The target is the histone deacetylase complex subunit SAP18 from Schistocerca.

Target sequence: MATSCTELCDSWSSSDGQQQTRVDREKTCPMLIRVFPSEGRHHSLAYYQDGQTPVSELHLYSWMDATLDELSKCVARLMPDVASEGTHLVFARVFPDKRPECEPGSYAMKEVGVVCCGVAGLDDGKTLAQAKFCPGDFLDVAVLPGRRPRYSY

Starting binder: GKLTLSEMRILLMESLNLNSSIGQAEFQRKTEENWEPMTELLREQAEAEFGRPLSEITEEEFRKLVRRVQRSFFDLQ

In silico complex, binder last:
């Protein structure tokens, strides 16, 4: 498959079966995803105005069928001091806001899921395709460090 | 520890990009054009150098294989 990452986004948006994965990772080069981590909460959208992005940036390589669990492991590899066991990574998709009332070049943000490092969670299996991620979108990741182990009865 | 094949492919991209002197757009185009040859070279070199399939290679051994890929596809300007 020699299709560019942008063309993959168009394919996903036109299909009723957008939850199906079609990525053969042996034949498809992973795409660059620009990831912007932030301690405690997501960056405000002001950080994404006028062609700007936040200063802290990770370059993550993955595919449209990647799960949030898989992406969290990539984040952990790139930020080993921050993504320790028990840390929550809150993934938000940052994408162009094409509403007519918005200024050109504006972005919107939508949370797509949460992964707790080293702990199974409900969003672990959610894919970028299921989150409606398009190649060229950003991921904003709020990093919530664990303060103590959770106990449940 | 051992890496999955997907993790190896991701680590390949991260390592090649870190050691590359070309611009990001050119890097992406070159890796897209050469994806299948690069991944096949990794598989072949794992067996030749370590006598094991790529699926059994450690992260440290894999980083040595990445240097072979870099030589073959990026050091030729």
């Amino acid at each position: 498959m020699a299709t560019s990452c942008t063309e993959l986004c168009d394919s996903w948006s036109s299909s009723d079966g957008q939850q199906q994965t079609r990525v053969d990772r042996e034949k498809t080069c992973p795409m660059l995803i620009r990831v912007f981590p932030s301690e405690g909460r997501h960056h405000s959208l002001a950080y994404y105005q006028d062609g700007q992005t936040p200063v802290s940036e990770l370059h993550l390589y993955s595919w449209m069928d990647a799960t949030l669990d898989e992406l969290s492991k990539c984040v952990a590899r790139l930020m080993p001091d921050v993504a320790s066991e028990g840390t929550h990574l809150v993934f938000a998709r940052v994408f162009p806001d094409k509403r007519p009332e918005c200024e050109p070049g504006s972005y919107a943000m939508k949370e797509v899921g949460v992964v707790c490092c080293g702990v199974a969670g409900l969003d672990d299996g959610k894919t970028l395709a299921q989150a409606k991620f398009c190649p060229g979108d950003f991921l904003d990741v709020a990093v919530l460090p664990g303060r103590r182990p959770r106990y449940s009865y | 520890g051992k890496l999955t094949l997907s993790e190896m492919r991701i680590l390949l991209m991260e390592s090649l990009n870190l050691n590359s002197s070309i611009g990001q757009a050119e890097f992406q185009r070159k890796t897209e054009e050469n994806w299948e040859p690069m991944t096949e070279l990794l598989r072949e070199q794992a067996e030749a150098e370590f006598g094991r399939p790529l699926s059994e290679i450690t992260e440290e051994e894999f980083r040595k294989l990445v240097r072979r890929v870099q030589r073959s596809f990026f050091d030729l300007q």

All structures and outcomes here are computed predictions, and none has been checked at the bench.

Q: What does Q24→H + Q28→N do? In the binder's second helix, Q24 touches target L32 and hydrogen-bonds to Y61, while Q28 bonds to the backbone of target P30.

A: The mutant is predicted to bind worse. H24 hydrogen-bonds to target R34 and H59, and N28 to the L32 backbone, but binder E14 loses its salt bridge to target R77. The new bonds may not repay such losses.

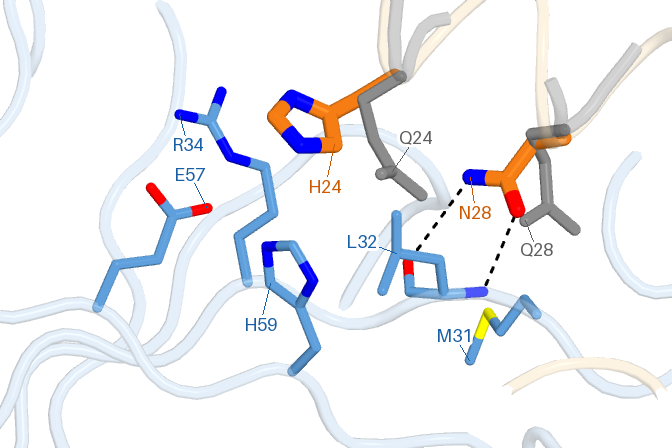
Q24→H + Q28→N near target L32, R34 and H59, with old side chains gray (overlaid on the new pose), new ones orange and target residues blue. In every panel, a dashed line is a polar contact in that particular model; some don't hold up in repeat predictions, and the text doesn't count them.

Q: How about L11→R + Q24→L? L11, in the first helix, has no lasting hold on the target, and Q24 meets target L32 and Y61.

A: This pair comes out ahead in the prediction and becomes the parent sequence. L24 rests against target L32 and H59, and R11 lies along target R77 despite their shared charge. Leucine plausibly suits the greasy L32, though neither substitution can be credited alone.

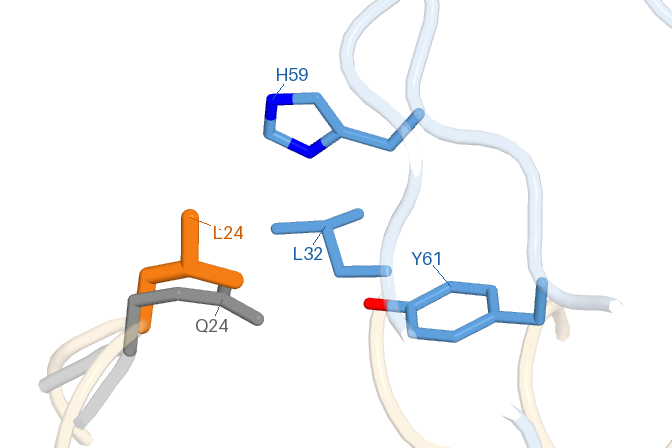
Q24→L beside target L32, H59 and Y61.

Q: What happens with I10→V? In the first helix, I10 nestles against target W63 and C74.

A: The prediction hardly moves, so the parent sequence stays. Valine keeps W63 and lets go of C74, suggesting that the latter contact is dispensable.

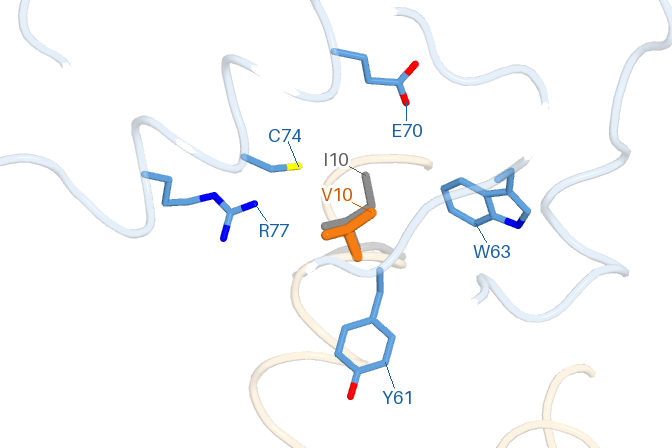
I10→V near target W63 and C74.

Q: And I10→E + E32→Y? Besides I10's contacts with target W63 and C74, this involves E32 in the second helix, which touches target C29.

A: The modelled interaction gets much weaker. The binder has no reliable placement, so its contacts can't be read. A charge against a nonpolar patch is a likely cost, but the tyrosine could also contribute.

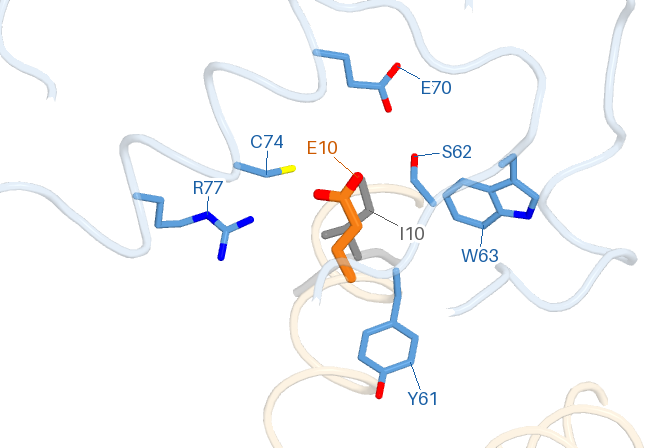
I10→E with target Y61, W63, E70, C74 and R77.

Q: What does I10→F make of the same spot by target W63 and C74?

A: It is predicted to bind far worse. F10 reaches target L60 and keeps C74 but leaves W63. The ring may be too bulky to sit where isoleucine does.

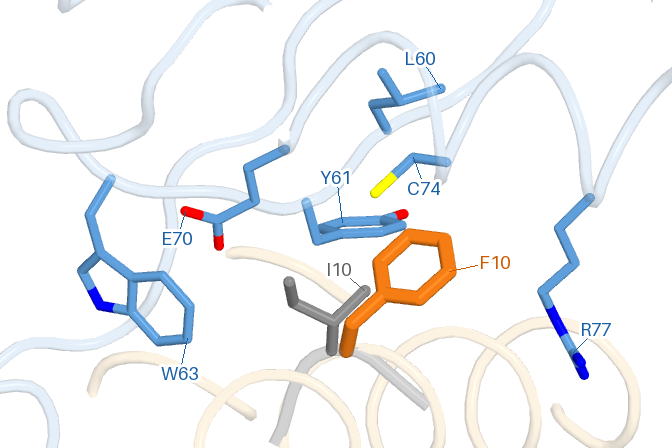
I10→F among target L60, W63 and C74.

Q: What about S6→L + R9→W in the first helix? S6 hydrogen-bonds to target R25, and R9 leans on target E26 and W63.

A: Together they are expected to hurt badly. L6 meets target Y61 instead, W9 finds no consistent partner, and binder I10 comes off W63. The added hydrophobic bulk seems to unseat this end of the helix.

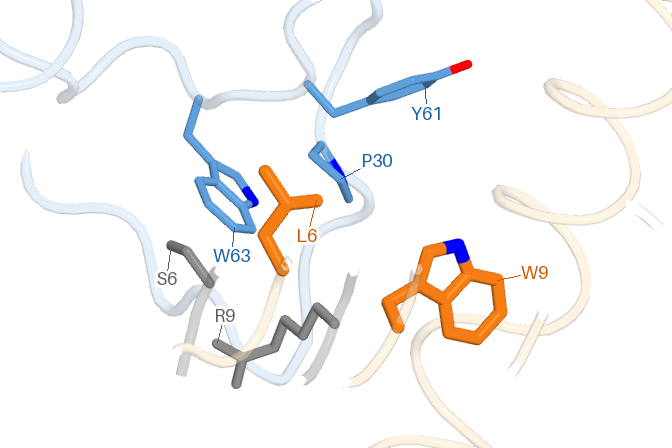
S6→L + R9→W near target P30, Y61 and W63, with the old binder overlaid on the new pose.

Q: How does R9→N fare, given R9's contacts with target E26 and W63?

A: It is predicted to stabilize the complex and is carried forward. N9 gives up E26 but keeps W63, which binder S6 now touches too. A shorter side chain may let the helix settle against that tryptophan.

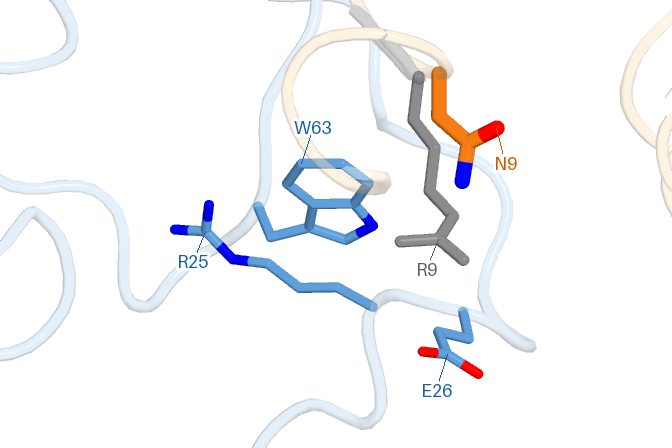
R9→N beside target R25, E26 and W63.

Q: What comes of W35→F? In the second helix, W35 lies over the target loop at T28, C29 and P30.

A: The modelled interaction gets stronger, and this mutant is the new parent sequence. F35 covers the same residues plus K27. Binder L5, S6 and N17 gain contacts with target E26, R25 and H59 respectively, while binder F27 leaves Y61. The smaller ring probably fits the loop more snugly.

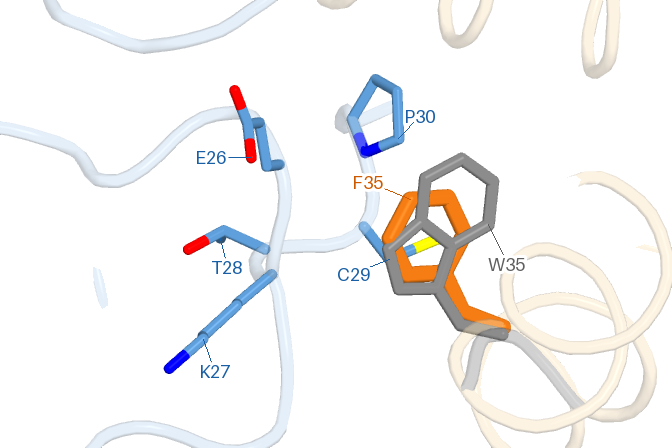
W35→F against the target loop from E26 to P30.

Q: What does T31→S + D75→G do? T31, in the second helix, only grazes target C29, and D75, in the binder's tail, has no regular partner on the target.

A: The prediction is essentially level, and neither is kept. S31 still grazes C29 and G75 stays out of the interface, as might be expected of peripheral positions.

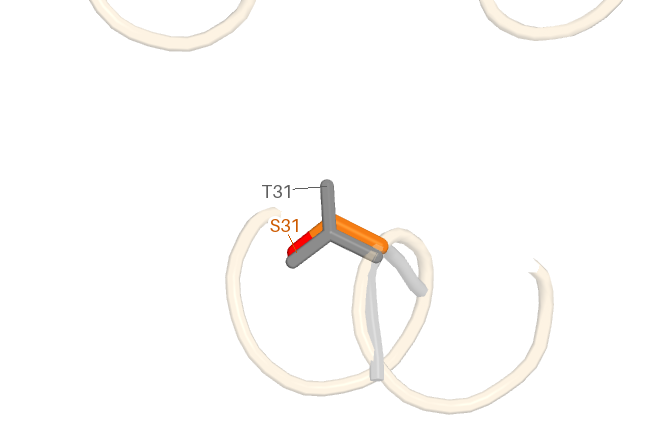
T31→S, with no target residue near enough to draw.

Q: And E36→L? In the parent sequence, this second-helix glutamate makes no persistent target contact.

A: Predicted binding is about the same, so E36 stays. L36 touches target K27 while binder S6 loses some contact with R25, perhaps an even trade.

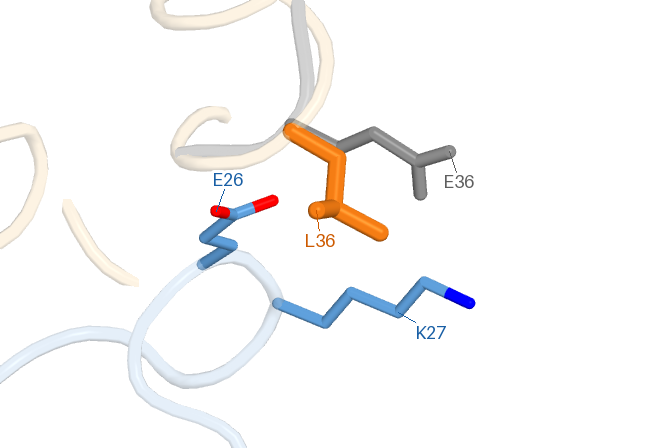
E36→L near target E26 and K27.

Q: What about E32→N, where the binder now just brushes target C29?

A: The mutant comes out even in the prediction and is set aside. N32 brushes C29 too, so the negative charge appears to matter little.

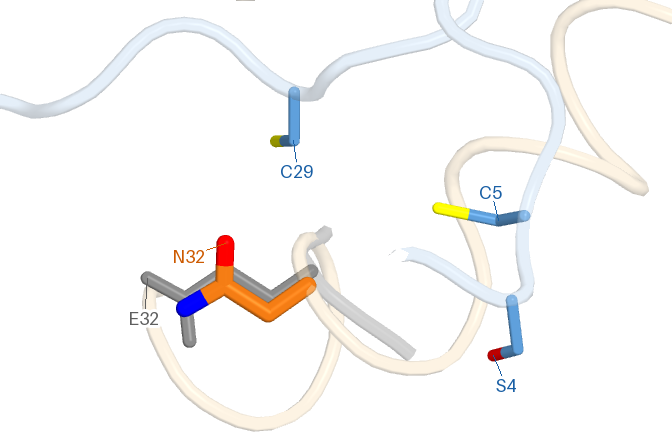
E32→N near target S4, C5 and C29.

Q: What does T31→S do by itself, at its glancing contact with target C29?

A: It comes out far behind in the prediction. The binder adopts another pose, with S31 off the target. Losing so faint a contact doesn't explain this, and the same substitution was neutral alongside D75→G, so the result deserves caution.

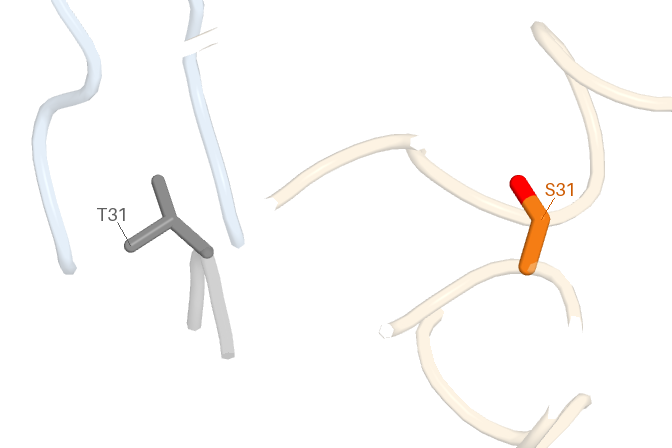
T31→S, with the old binder overlaid on the new pose and no target residue in range.

Q: How does I10→Y fare? In the current parent sequence, I10 sits against target W63.

A: It is predicted to destabilize the complex greatly. The binder shifts, Y10 only skims target Y61, and binder N17 loses its packing with H59. As with phenylalanine, a ring seems too large here.

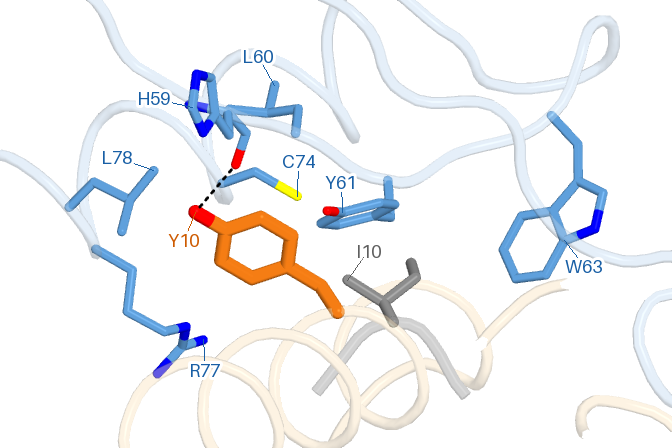
I10→Y with target H59, Y61, W63 and C74.

Q: What if E32→N + E36→L are combined? E32 skims target C29, and E36 has no stable partner.

A: The modelled interaction is about unchanged, and the parent sequence stands. N32 stays by C29 and L36 meets target K27, while binder N17 loses packing with H59. Pairing these neutral substitutions reveals no hidden benefit.

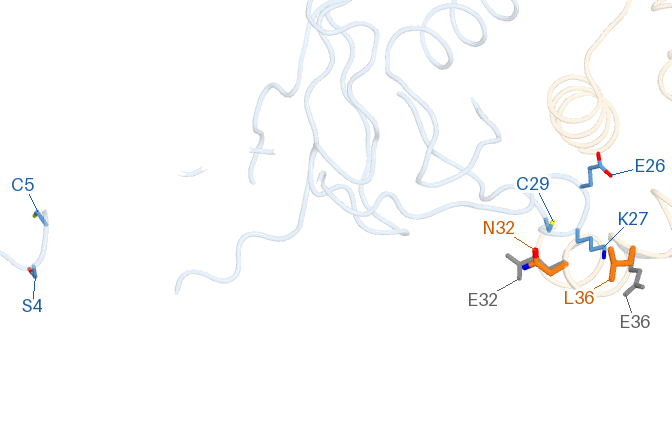
E32→N + E36→L near target K27 and C29.

Q: And E32→N + E60→A? E32 lightly touches target C29, while E60, in the third helix, doesn't engage the target.

A: This is expected neither to help nor to hurt, and isn't kept. N32 brushes target A2, T3, C5 and C29, probably too lightly to matter, and A60 remains unengaged.

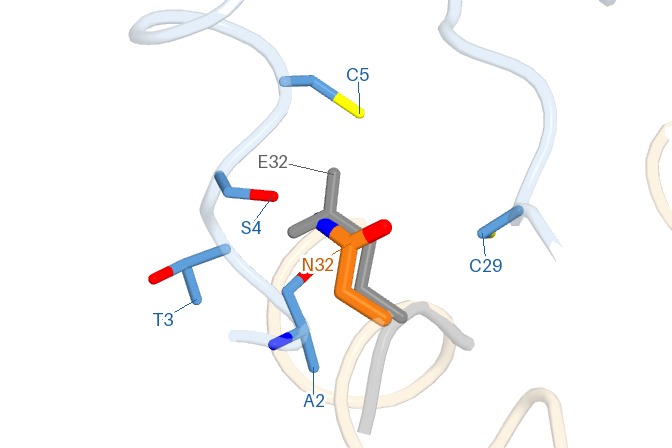
E32→N near target A2, T3, C5 and C29.

Q: What does N17→M do? From the first helix, N17 both touches and hydrogen-bonds to target H59 and Y61.

A: The mutant is predicted to bind worse and is dropped. M17 retains only a nonpolar contact with Y61. Binder F27 regains Y61, but that apparently can't replace the amide's hydrogen bonds.

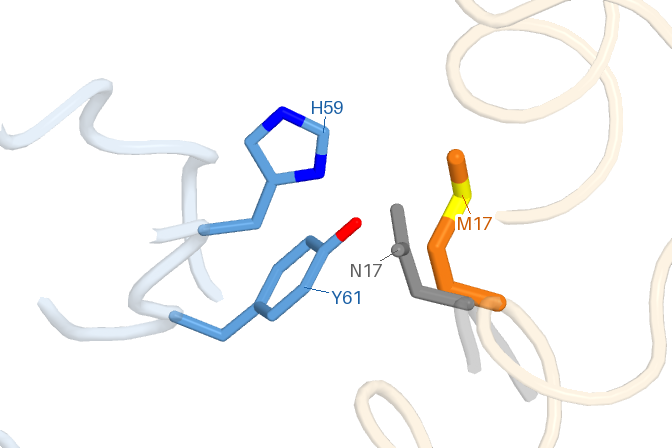
N17→M beside target H59 and Y61.

The best design carries R9→N + L11→R + Q24→L + W35→F. It has a confidently modelled interface and is predicted to bind far better than the starting binder.

Final binder: GKLTLSEMNIRLMESLNLNSSIGLAEFQRKTEENFEPMTELLREQAEAEFGRPLSEITEEEFRKLVRRVQRSFFDLQ

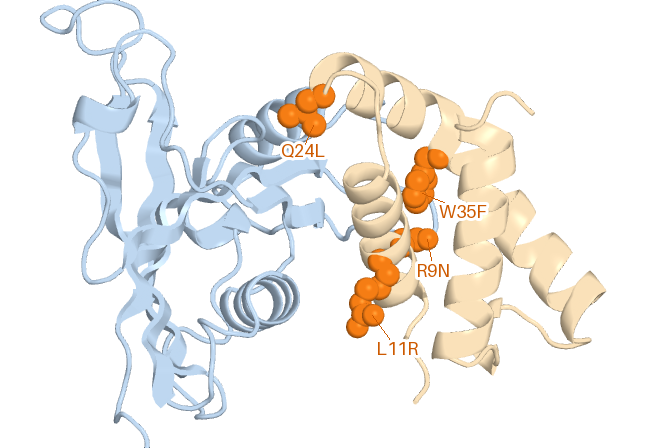
The final complex, with the target pale blue, the binder pale orange and the changed side chains as orange spheres.

So what does SAP18 want? The predictions favor compact side chains around its W63: serine at binder position 6, asparagine at 9, and isoleucine or valine at 10. In the final model, S6 and N9 also hydrogen-bond to target R25. They favor phenylalanine over tryptophan at 35, against the target's K27–P30 loop, and a hydrogen-bonding side chain at 17, facing target H59 and Y61.

Leucine at 24, against target L32, and arginine at 11 are favored as a pair. Binder M13, on target C29, P30 and Y61, and E14, salt-bridged to target R77, also carry the modelled interface, though neither is varied.

The predictions argue against aromatic rings and possibly charge at 10, added bulk at 6 and 9 together, and methionine at 17. Asparagine at 32 and leucine at 36 offer little, and threonine is the safer choice at 31.